The target was holo-[acyl-carrier-protein] synthase from a Bacillota bacterium.

Target sequence: MIAGIGVDIVEIKRIGKVLDKHGDRFLDRFLTAAEQTYWRQWGARLETLAGYWAAKEAVAKALGTGFTGFGFSDIAIKHNRLGRPTVELTGGAATLAAQIGVSCVWLSISHSAVNAVAMAIGEVRTS

Starting minibinder sequence: SYAEEMHVLELAIRAAAAGMLTEREQELIALNLELLVQDAPPEDREEMQRKLDEFRRVVRERWAQ

Backbone model:
Amino acid sequence: MIAGIGVDIVEIKRIGKVLDKHGDRFLDRFLTAAEQTYWRQWGARLETLAGYWAAKEAVAKALGTGFTGFGFSDIAIKHNRLGRPTVELTGGAATLAAQIGVSCVWLSISHSAVNAVAMAIGEVRTS
Amino acid sequence: SYAEEMHVLELAIRAAAAGMLTEREQELIALNLELLVQDAPPEDREEMQRKLDEFRRVVRERWAQ
Repeated sequence: MIAGIGVDIVEIKRIGKVLDKHGDRFLDRFLTAAEQTYWRQWGARLETLAGYWAAKEAVAKALGTGFTGFGFSDIAIKHNRLGRPTVELTGGAATLAAQIGVSCVWLSISHSAVNAVAMAIGEVRTS
Repeated sequence: SYAEEMHVLELAIRAAAAGMLTEREQELIALNLELLVQDAPPEDREEMQRKLDEFRRVVRERWAQ
């Protein structure tokens, strides 16, 4: 059963401007340490960073509240062996997901030369 | 994995059929799917395109009623 869906789009240039202005302060508020390590290891590309932003916005929308009671770092974008992005929820985001019965969050991220787009779907699975 | 990608696409189609999507969400999901098709390995492209076509058909049928 689908409990919620979220979609977001962000300009890659906008993320670039915020990164240029704030540097590591932006990354520390937005990404977990593990996400920063992964991002730097794979070339520190702005499109990847924009993808993470869109993904976290989409997940927050799929949980039904946006970023209410939790922050960006409570939604971690991980990568499986094949490089596919997956979602790990912690802190307030994990608490909310448990309260609404969301057992997993599915994620899709794409980008063009200009934008990153993400879709997140919260699923209720009873067995 | 490829199975996980297909599951996400299937859920998007189900959400459209259930009337859960705003017009803006429909547009952004279609864009996401179009970009995924363009980026897909050649062996996966036809099936992903079929999912995109099904998503668009479901959206049209929902709004045609």

Every structure and outcome described here was computed, and none comes from a binding measurement.

## Variant 1: L11V, L35Y

The swaps L11V in binder helix 1 and L35Y in helix 2 were predicted to impair binding, so the starting sequence remained the working design. Leu11 had touched the target's Ile2, Trp106, Ile121 and Glu123, whereas the shorter valine reached only the isoleucines. Tyr35 added contact with target Val117 and a hydrogen bond to Ser112. The lost packing may have outweighed these gains, although the swaps were not separated.

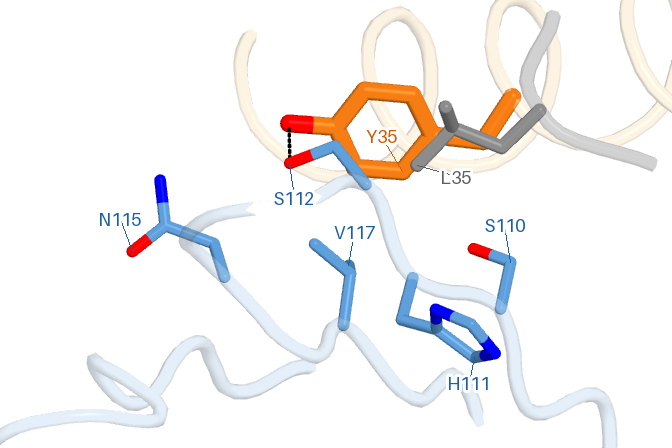
L35Y beside target Ser110, His111, Ser112 and Val117, with the old side chain gray, the new one orange and target residues blue. Dashes in these pictures mark polar contacts in a single prediction; only those that persist from model to model count as bonds in the text.

## Variant 2: I29V, N32R, L33A

Combining I29V, N32R and L33A in helix 2 was predicted to diminish binding greatly. Val29 still met target Met119 but no longer reached Val7. Arg32 preserved hydrogen bonds to target Ser108 and Ser110, yet brought a charged side chain against Val117 and Met119, possibly at a cost in desolvation. Position 33 had no steady target contact in either form.

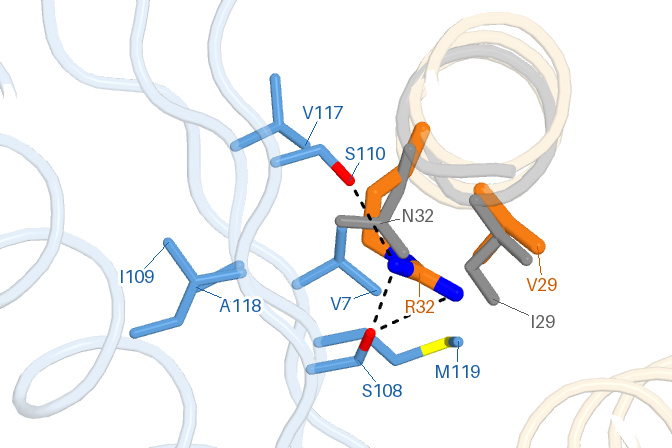
N32R and I29V near target Val7, Ser108, Ser110, Val117 and Met119.

## Variant 3: L31Y

L31Y, in helix 2, left predicted binding about the same and was not kept. Tyrosine retained leucine's contact with target Val117, reached Ile9 and hydrogen-bonded to Ser112. Packing lost at binder Ala12 and Leu36 may have offset these additions.

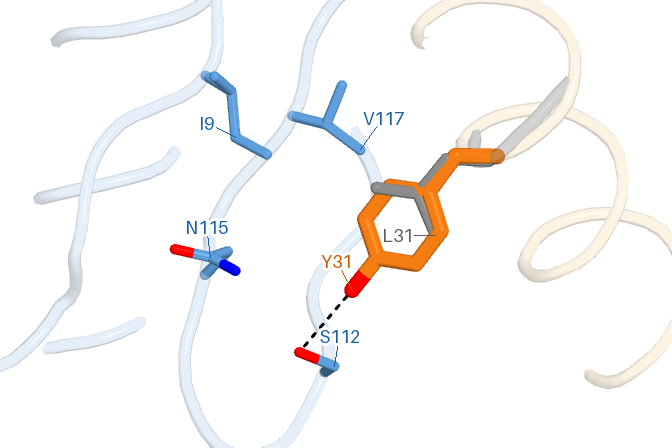
L31Y with target Ile9, Ser112 and Val117.

## Variant 4: L11R, V58S, E61R

The variant carrying L11R, V58S and E61R was inferior by the score. Arg11 formed a salt bridge with target Glu123 but lost Ile2, and binder His7 gave up its hydrogen bond to that same glutamate. Positions 58 and 61, in helix 3, made no steady target contact before or after.

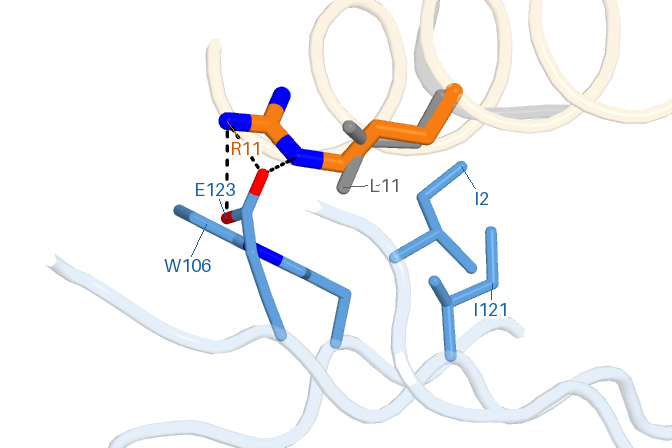
L11R among target Ile2, Trp106, Ile121 and Glu123.

## Variant 5: L11R

On its own, L11R was predicted to impair binding, so the helix 3 swaps were not needed for a loss. Arginine kept leucine's packing partners and paired with target Glu123, but it lay near the like charge of target Arg125, and binder His7 again lost its hydrogen bond. A salt bridge apparently did not compensate for placing a charge on this largely nonpolar patch.

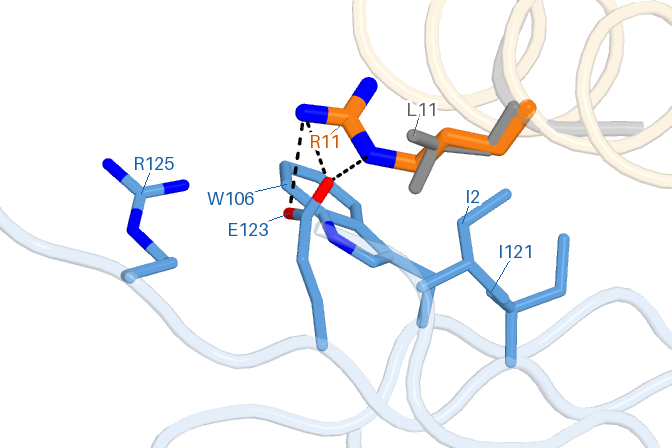
L11R with target Ile2, Trp106, Ile121, Glu123 and Arg125.

## Variant 6: L11Y, N32L

Together, L11Y and N32L were predicted to diminish binding. Tyr11 hydrogen-bonded to target Glu123, while binder His7 lost its bond there and binder Val8 left target Trp106. Leu32 exchanged asparagine's hydrogen bonds for broader packing across the target's strands. This variant alone could not show which swap was responsible.

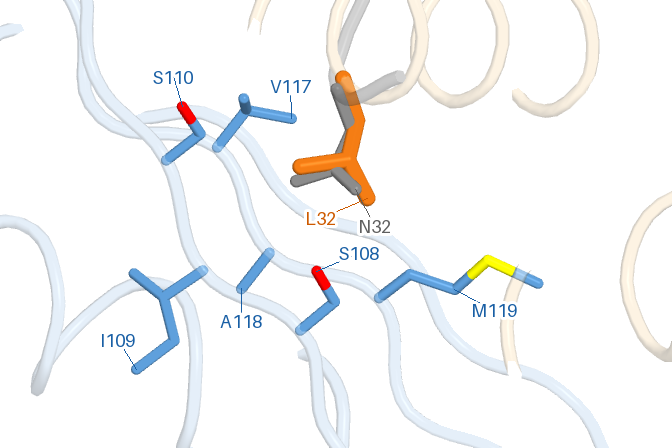
N32L against target Ser108, Ile109, Ser110, Val117 and Met119.

## Variant 7: S1N

S1N, at the binder's amino terminus, made no appreciable difference to the score and was set aside. Serine had only grazed target Asn80, Leu82 and Arg84, while asparagine rested on Leu82. This peripheral contact seemed to count for little.

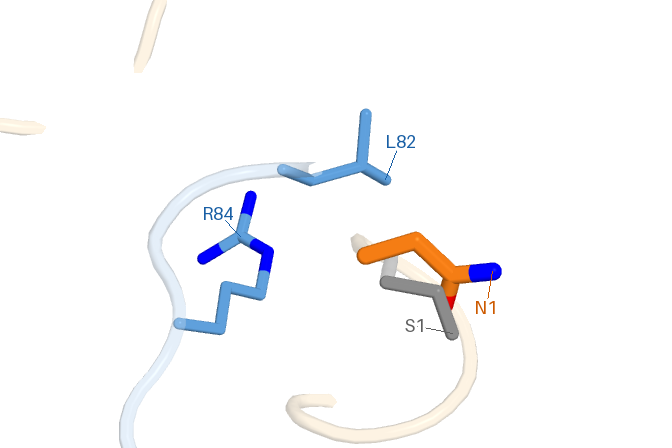
S1N near target Leu82 and Arg84.

## Variant 8: L28F

The single swap L28F, in helix 2, was predicted to impair binding severely. Phenylalanine met the same target residues as leucine, Val7 and Ile9, but binder Ala12 and Leu36 lost their packing. The rigid ring may have altered how the helices sat, though the same losses were tolerated in variant 3, so the contacts did not explain the size of the drop.

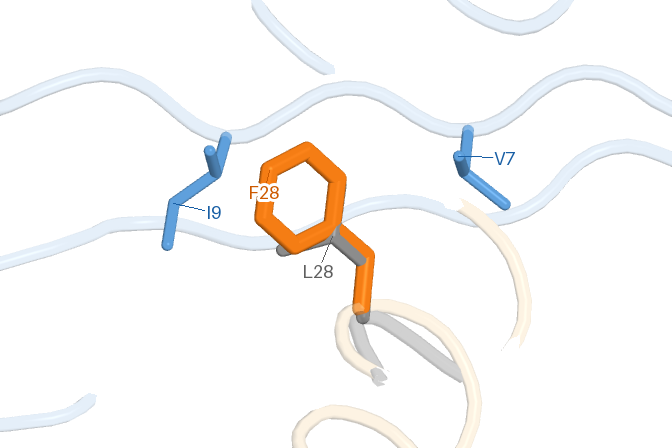
L28F against target Val7 and Ile9.

## Variant 9: S1F, E5A

With S1F and E5A, the binder was inferior by the score. Phe1 merely brushed target Leu82, and Ala5 in helix 1 gave up glutamate's salt bridge to target Arg84. The missing charge pair was a plausible cause, though it was not isolated.

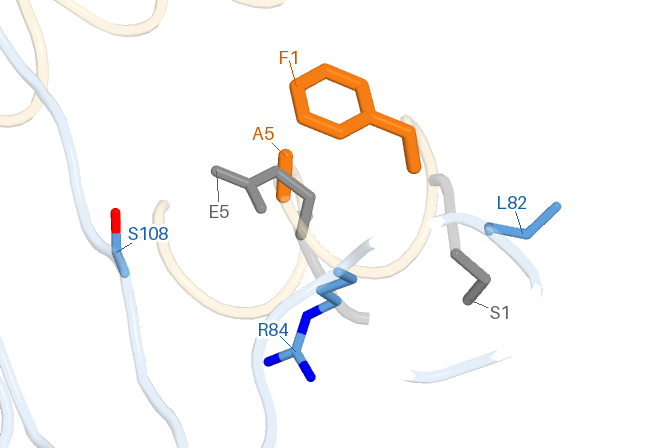
S1F and E5A near target Leu82, Arg84 and Ser108.

## Variant 10: N32L

N32L alone was predicted to improve binding, and this variant became the working design. Asn32 had hydrogen-bonded to target Ser108, Ser110 and the backbone of Val117. Leucine gave up those bonds and lay against Ser108, Ile109, Ser110, Val117 and Met119.

A buried amide must shed water to make its hydrogen bonds, so a nonpolar side chain of similar size may have offered the better return here. The result also pointed to L11Y as the liability in variant 6.

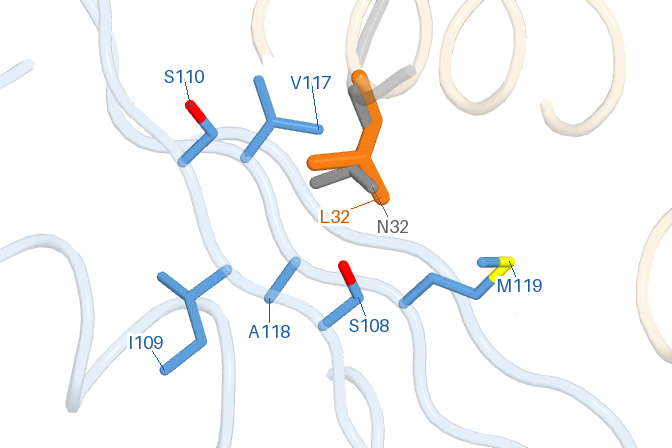
N32L over target Ser108, Ile109, Ser110, Val117 and Met119.

## Variant 11: L11M, L32I

Introducing L11M and L32I was predicted to diminish binding sharply. Met11 gained target Glu123 but lost Trp106. Ile32 held target Val117 and Met119 and added Ala118, but left Ser108, Ile109 and Ser110. Isoleucine branches closer to the backbone than leucine, which may have kept it from spanning both strands, although either swap could have contributed.

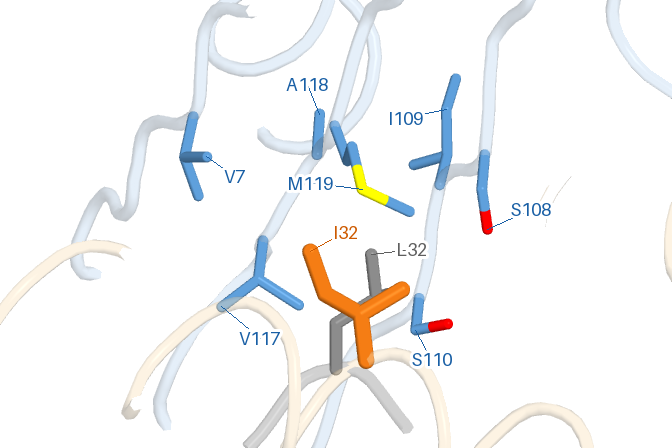
L32I with target Ser108, Ser110, Val117, Ala118 and Met119.

## Variant 12: H7N, L32G

The pair H7N and L32G was far inferior by the score. Asn7 still touched target Trp106, as histidine had. Gly32 made a backbone hydrogen bond to target Ser110 but lost all of leucine's packing. Glycine also tends to destabilize helices, making it the likelier source of the loss.

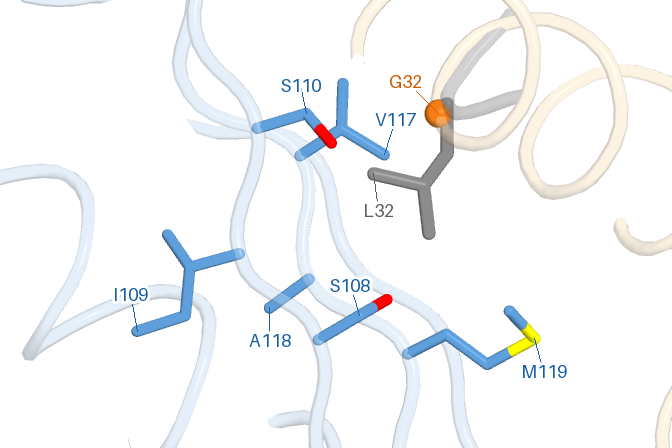
L32G facing target Ser108, Ser110, Val117 and Met119.

## Variant 13: A12N

A12N, in helix 1, was predicted to impair binding strongly. Both side chains touched target Met119, but with asparagine present, binder Leu32 lost target Ile109 and Ser110 and gained Ala118. A larger, polar group probably fitted poorly against the methionine and disturbed the neighboring packing.

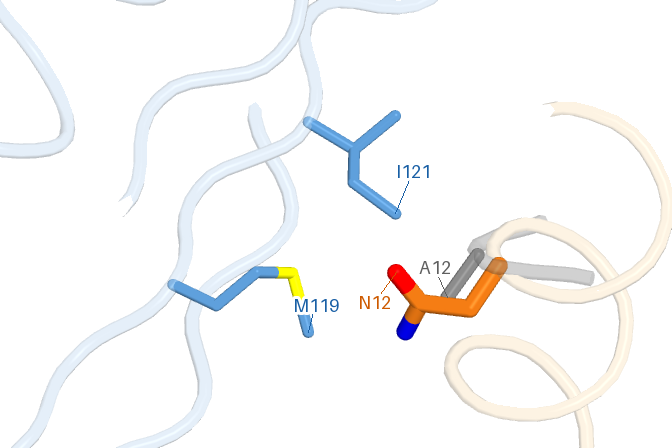
A12N beside target Met119 and Ile121.

## Variant 14: E4D, I13T, L31Y

The swaps E4D, I13T and L31Y were predicted to boost binding, and all three joined Leu32 in the working design. Asp4 stayed against target Arg84 and Trp106 but lacked glutamate's salt bridge to Arg84 and hydrogen bond to Asn80. Position 13 remained without steady target contact. Tyr31 again added target Ile9 and a hydrogen bond to Ser112, while binder Ala15 and Met20 settled onto target Ile5. No single swap could be credited, particularly as L31Y had been neutral in the starting design.

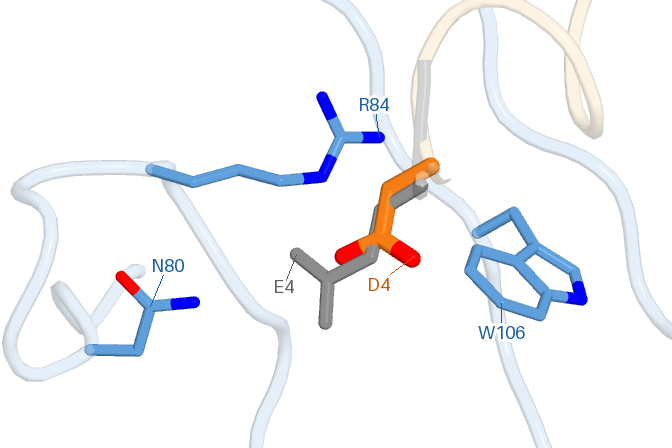
E4D near target Asn80, Arg84 and Trp106.

## Variant 15: E5F, L36M

E5F with L36M was predicted to diminish binding greatly. Glu5 had formed a salt bridge with target Arg84 and a hydrogen bond with Ser108, whereas phenylalanine found no lasting partner. Binder Asp4 also lost its packing. Position 36 only skimmed the target as either residue, so suspicion fell mainly on the lost glutamate.

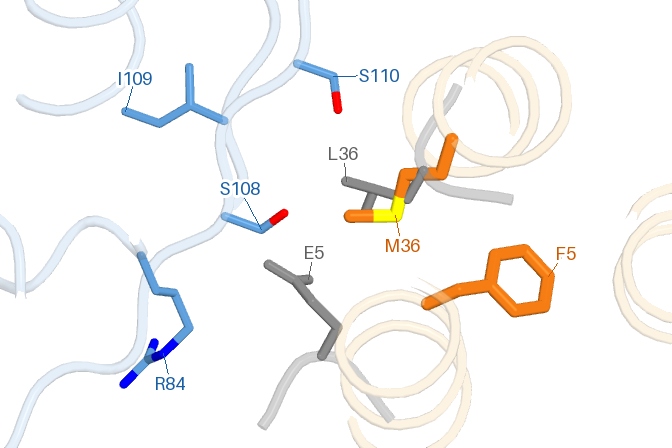
L36M and E5F with target Arg84, Ser108 and Ser110.

## Variant 16: H7Y, Q38R

The variant with H7Y and Q38R was superior by the score and became the working design. Tyr7 kept histidine's contact with target Trp106 and extended to Glu123, touching it and forming a hydrogen bond. In helix 2, Gln38 had lacked a steady partner, while the longer arginine hydrogen-bonded to the backbone of target His111. Both swaps added polar contacts without sacrificing packing, and either or both may have helped.

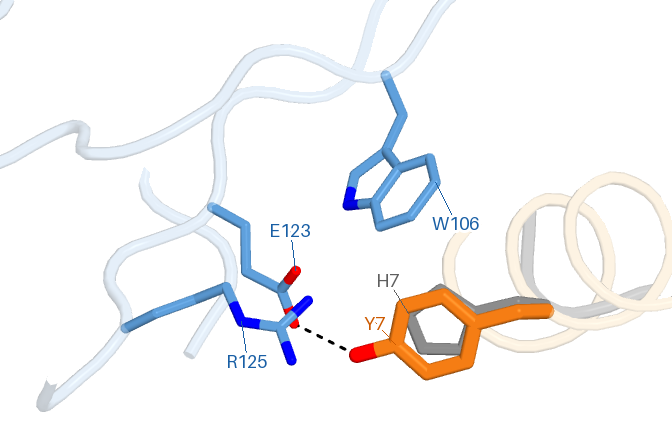
H7Y beside target Trp106, Glu123 and Arg125.

## Variant 17: D4E

The reversal D4E left predicted binding essentially unchanged, and Asp4 stayed. Both acids leaned on target Arg84 and Trp106, and glutamate did not recover its earlier polar bonds. Side-chain length here seemed unimportant in this background.

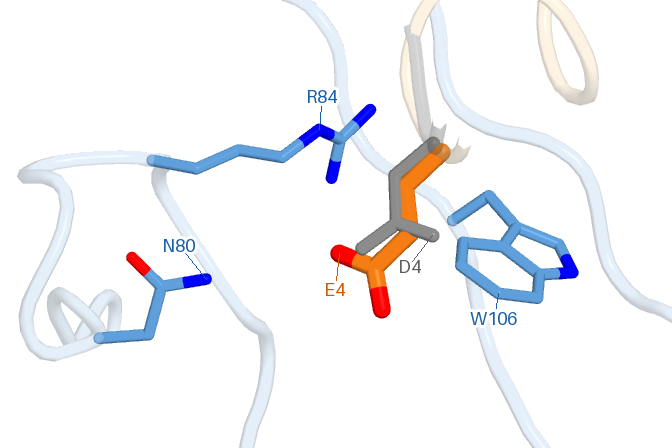
D4E with target Asn80, Arg84 and Trp106.

## Variant 18: L21E, Y31R, D39E

Combining L21E, Y31R and D39E was predicted to impair binding severely. Glu21, in the loop between the first two helices, put a charge where leucine had met target Ile5. Arg31 lost tyrosine's packing on target Ile9 and Val117 and its bond to Ser112. Glu39 failed to keep aspartate's hydrogen bond to target Ser110. Any of these changes could have contributed, and none was kept.

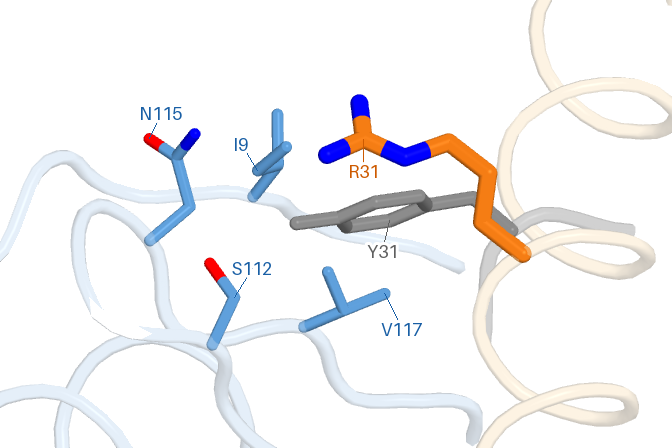
Y31R near target Ile9, Ser112, Asn115 and Val117.

## The final design and the target's preferences

The best design overall was variant 16, which carried E4D, H7Y, I13T, L31Y, N32L and Q38R. It was far superior to the start by the score, and its interface was predicted with confidence.

Final sequence: SYADEMYVLELATRAAAAGMLTEREQELIAYLLELLVRDAPPEDREEMQRKLDEFRRVVRERWAQ

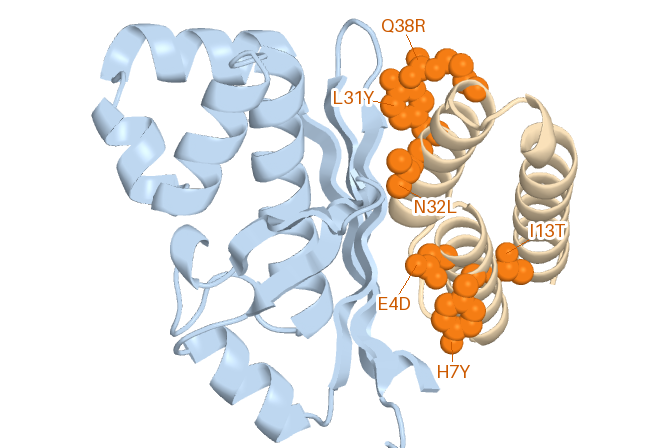
The final complex, with the target pale blue, the binder pale orange and side chains that differ from the start as orange spheres.

The predictions favored two helices laying closely fitted nonpolar side chains across the target's strands. The clearest gain came from binder Leu32, which spanned target Ser108, Ser110, Val117 and Met119. Leucine was also preferred at binder position 11, against target Ile2, Trp106 and Ile121, and at position 28, against Val7 and Ile9. A small alanine suited position 12, facing target Met119.

Around this core, the favored designs kept binder Glu5 paired with target Arg84, Leu21 on target Ile5 and Asp39 bonded to target Ser110. They added tyrosines at 7 and 31 that could both pack and hydrogen-bond, and an arginine at 38 that reached the target backbone, although support for these choices came from combined swaps. Positions 1 and 4 tolerated conservative changes.

The predictions argued against arginine or tyrosine at binder position 11, asparagine at 12 and phenylalanine at 28. Less directly, they disfavored removing the acid at 5, putting charges at 21 and 31, and replacing Leu32 with a charged, β-branched or absent side chain. Extra polar contacts appeared most useful where they left the nonpolar core intact.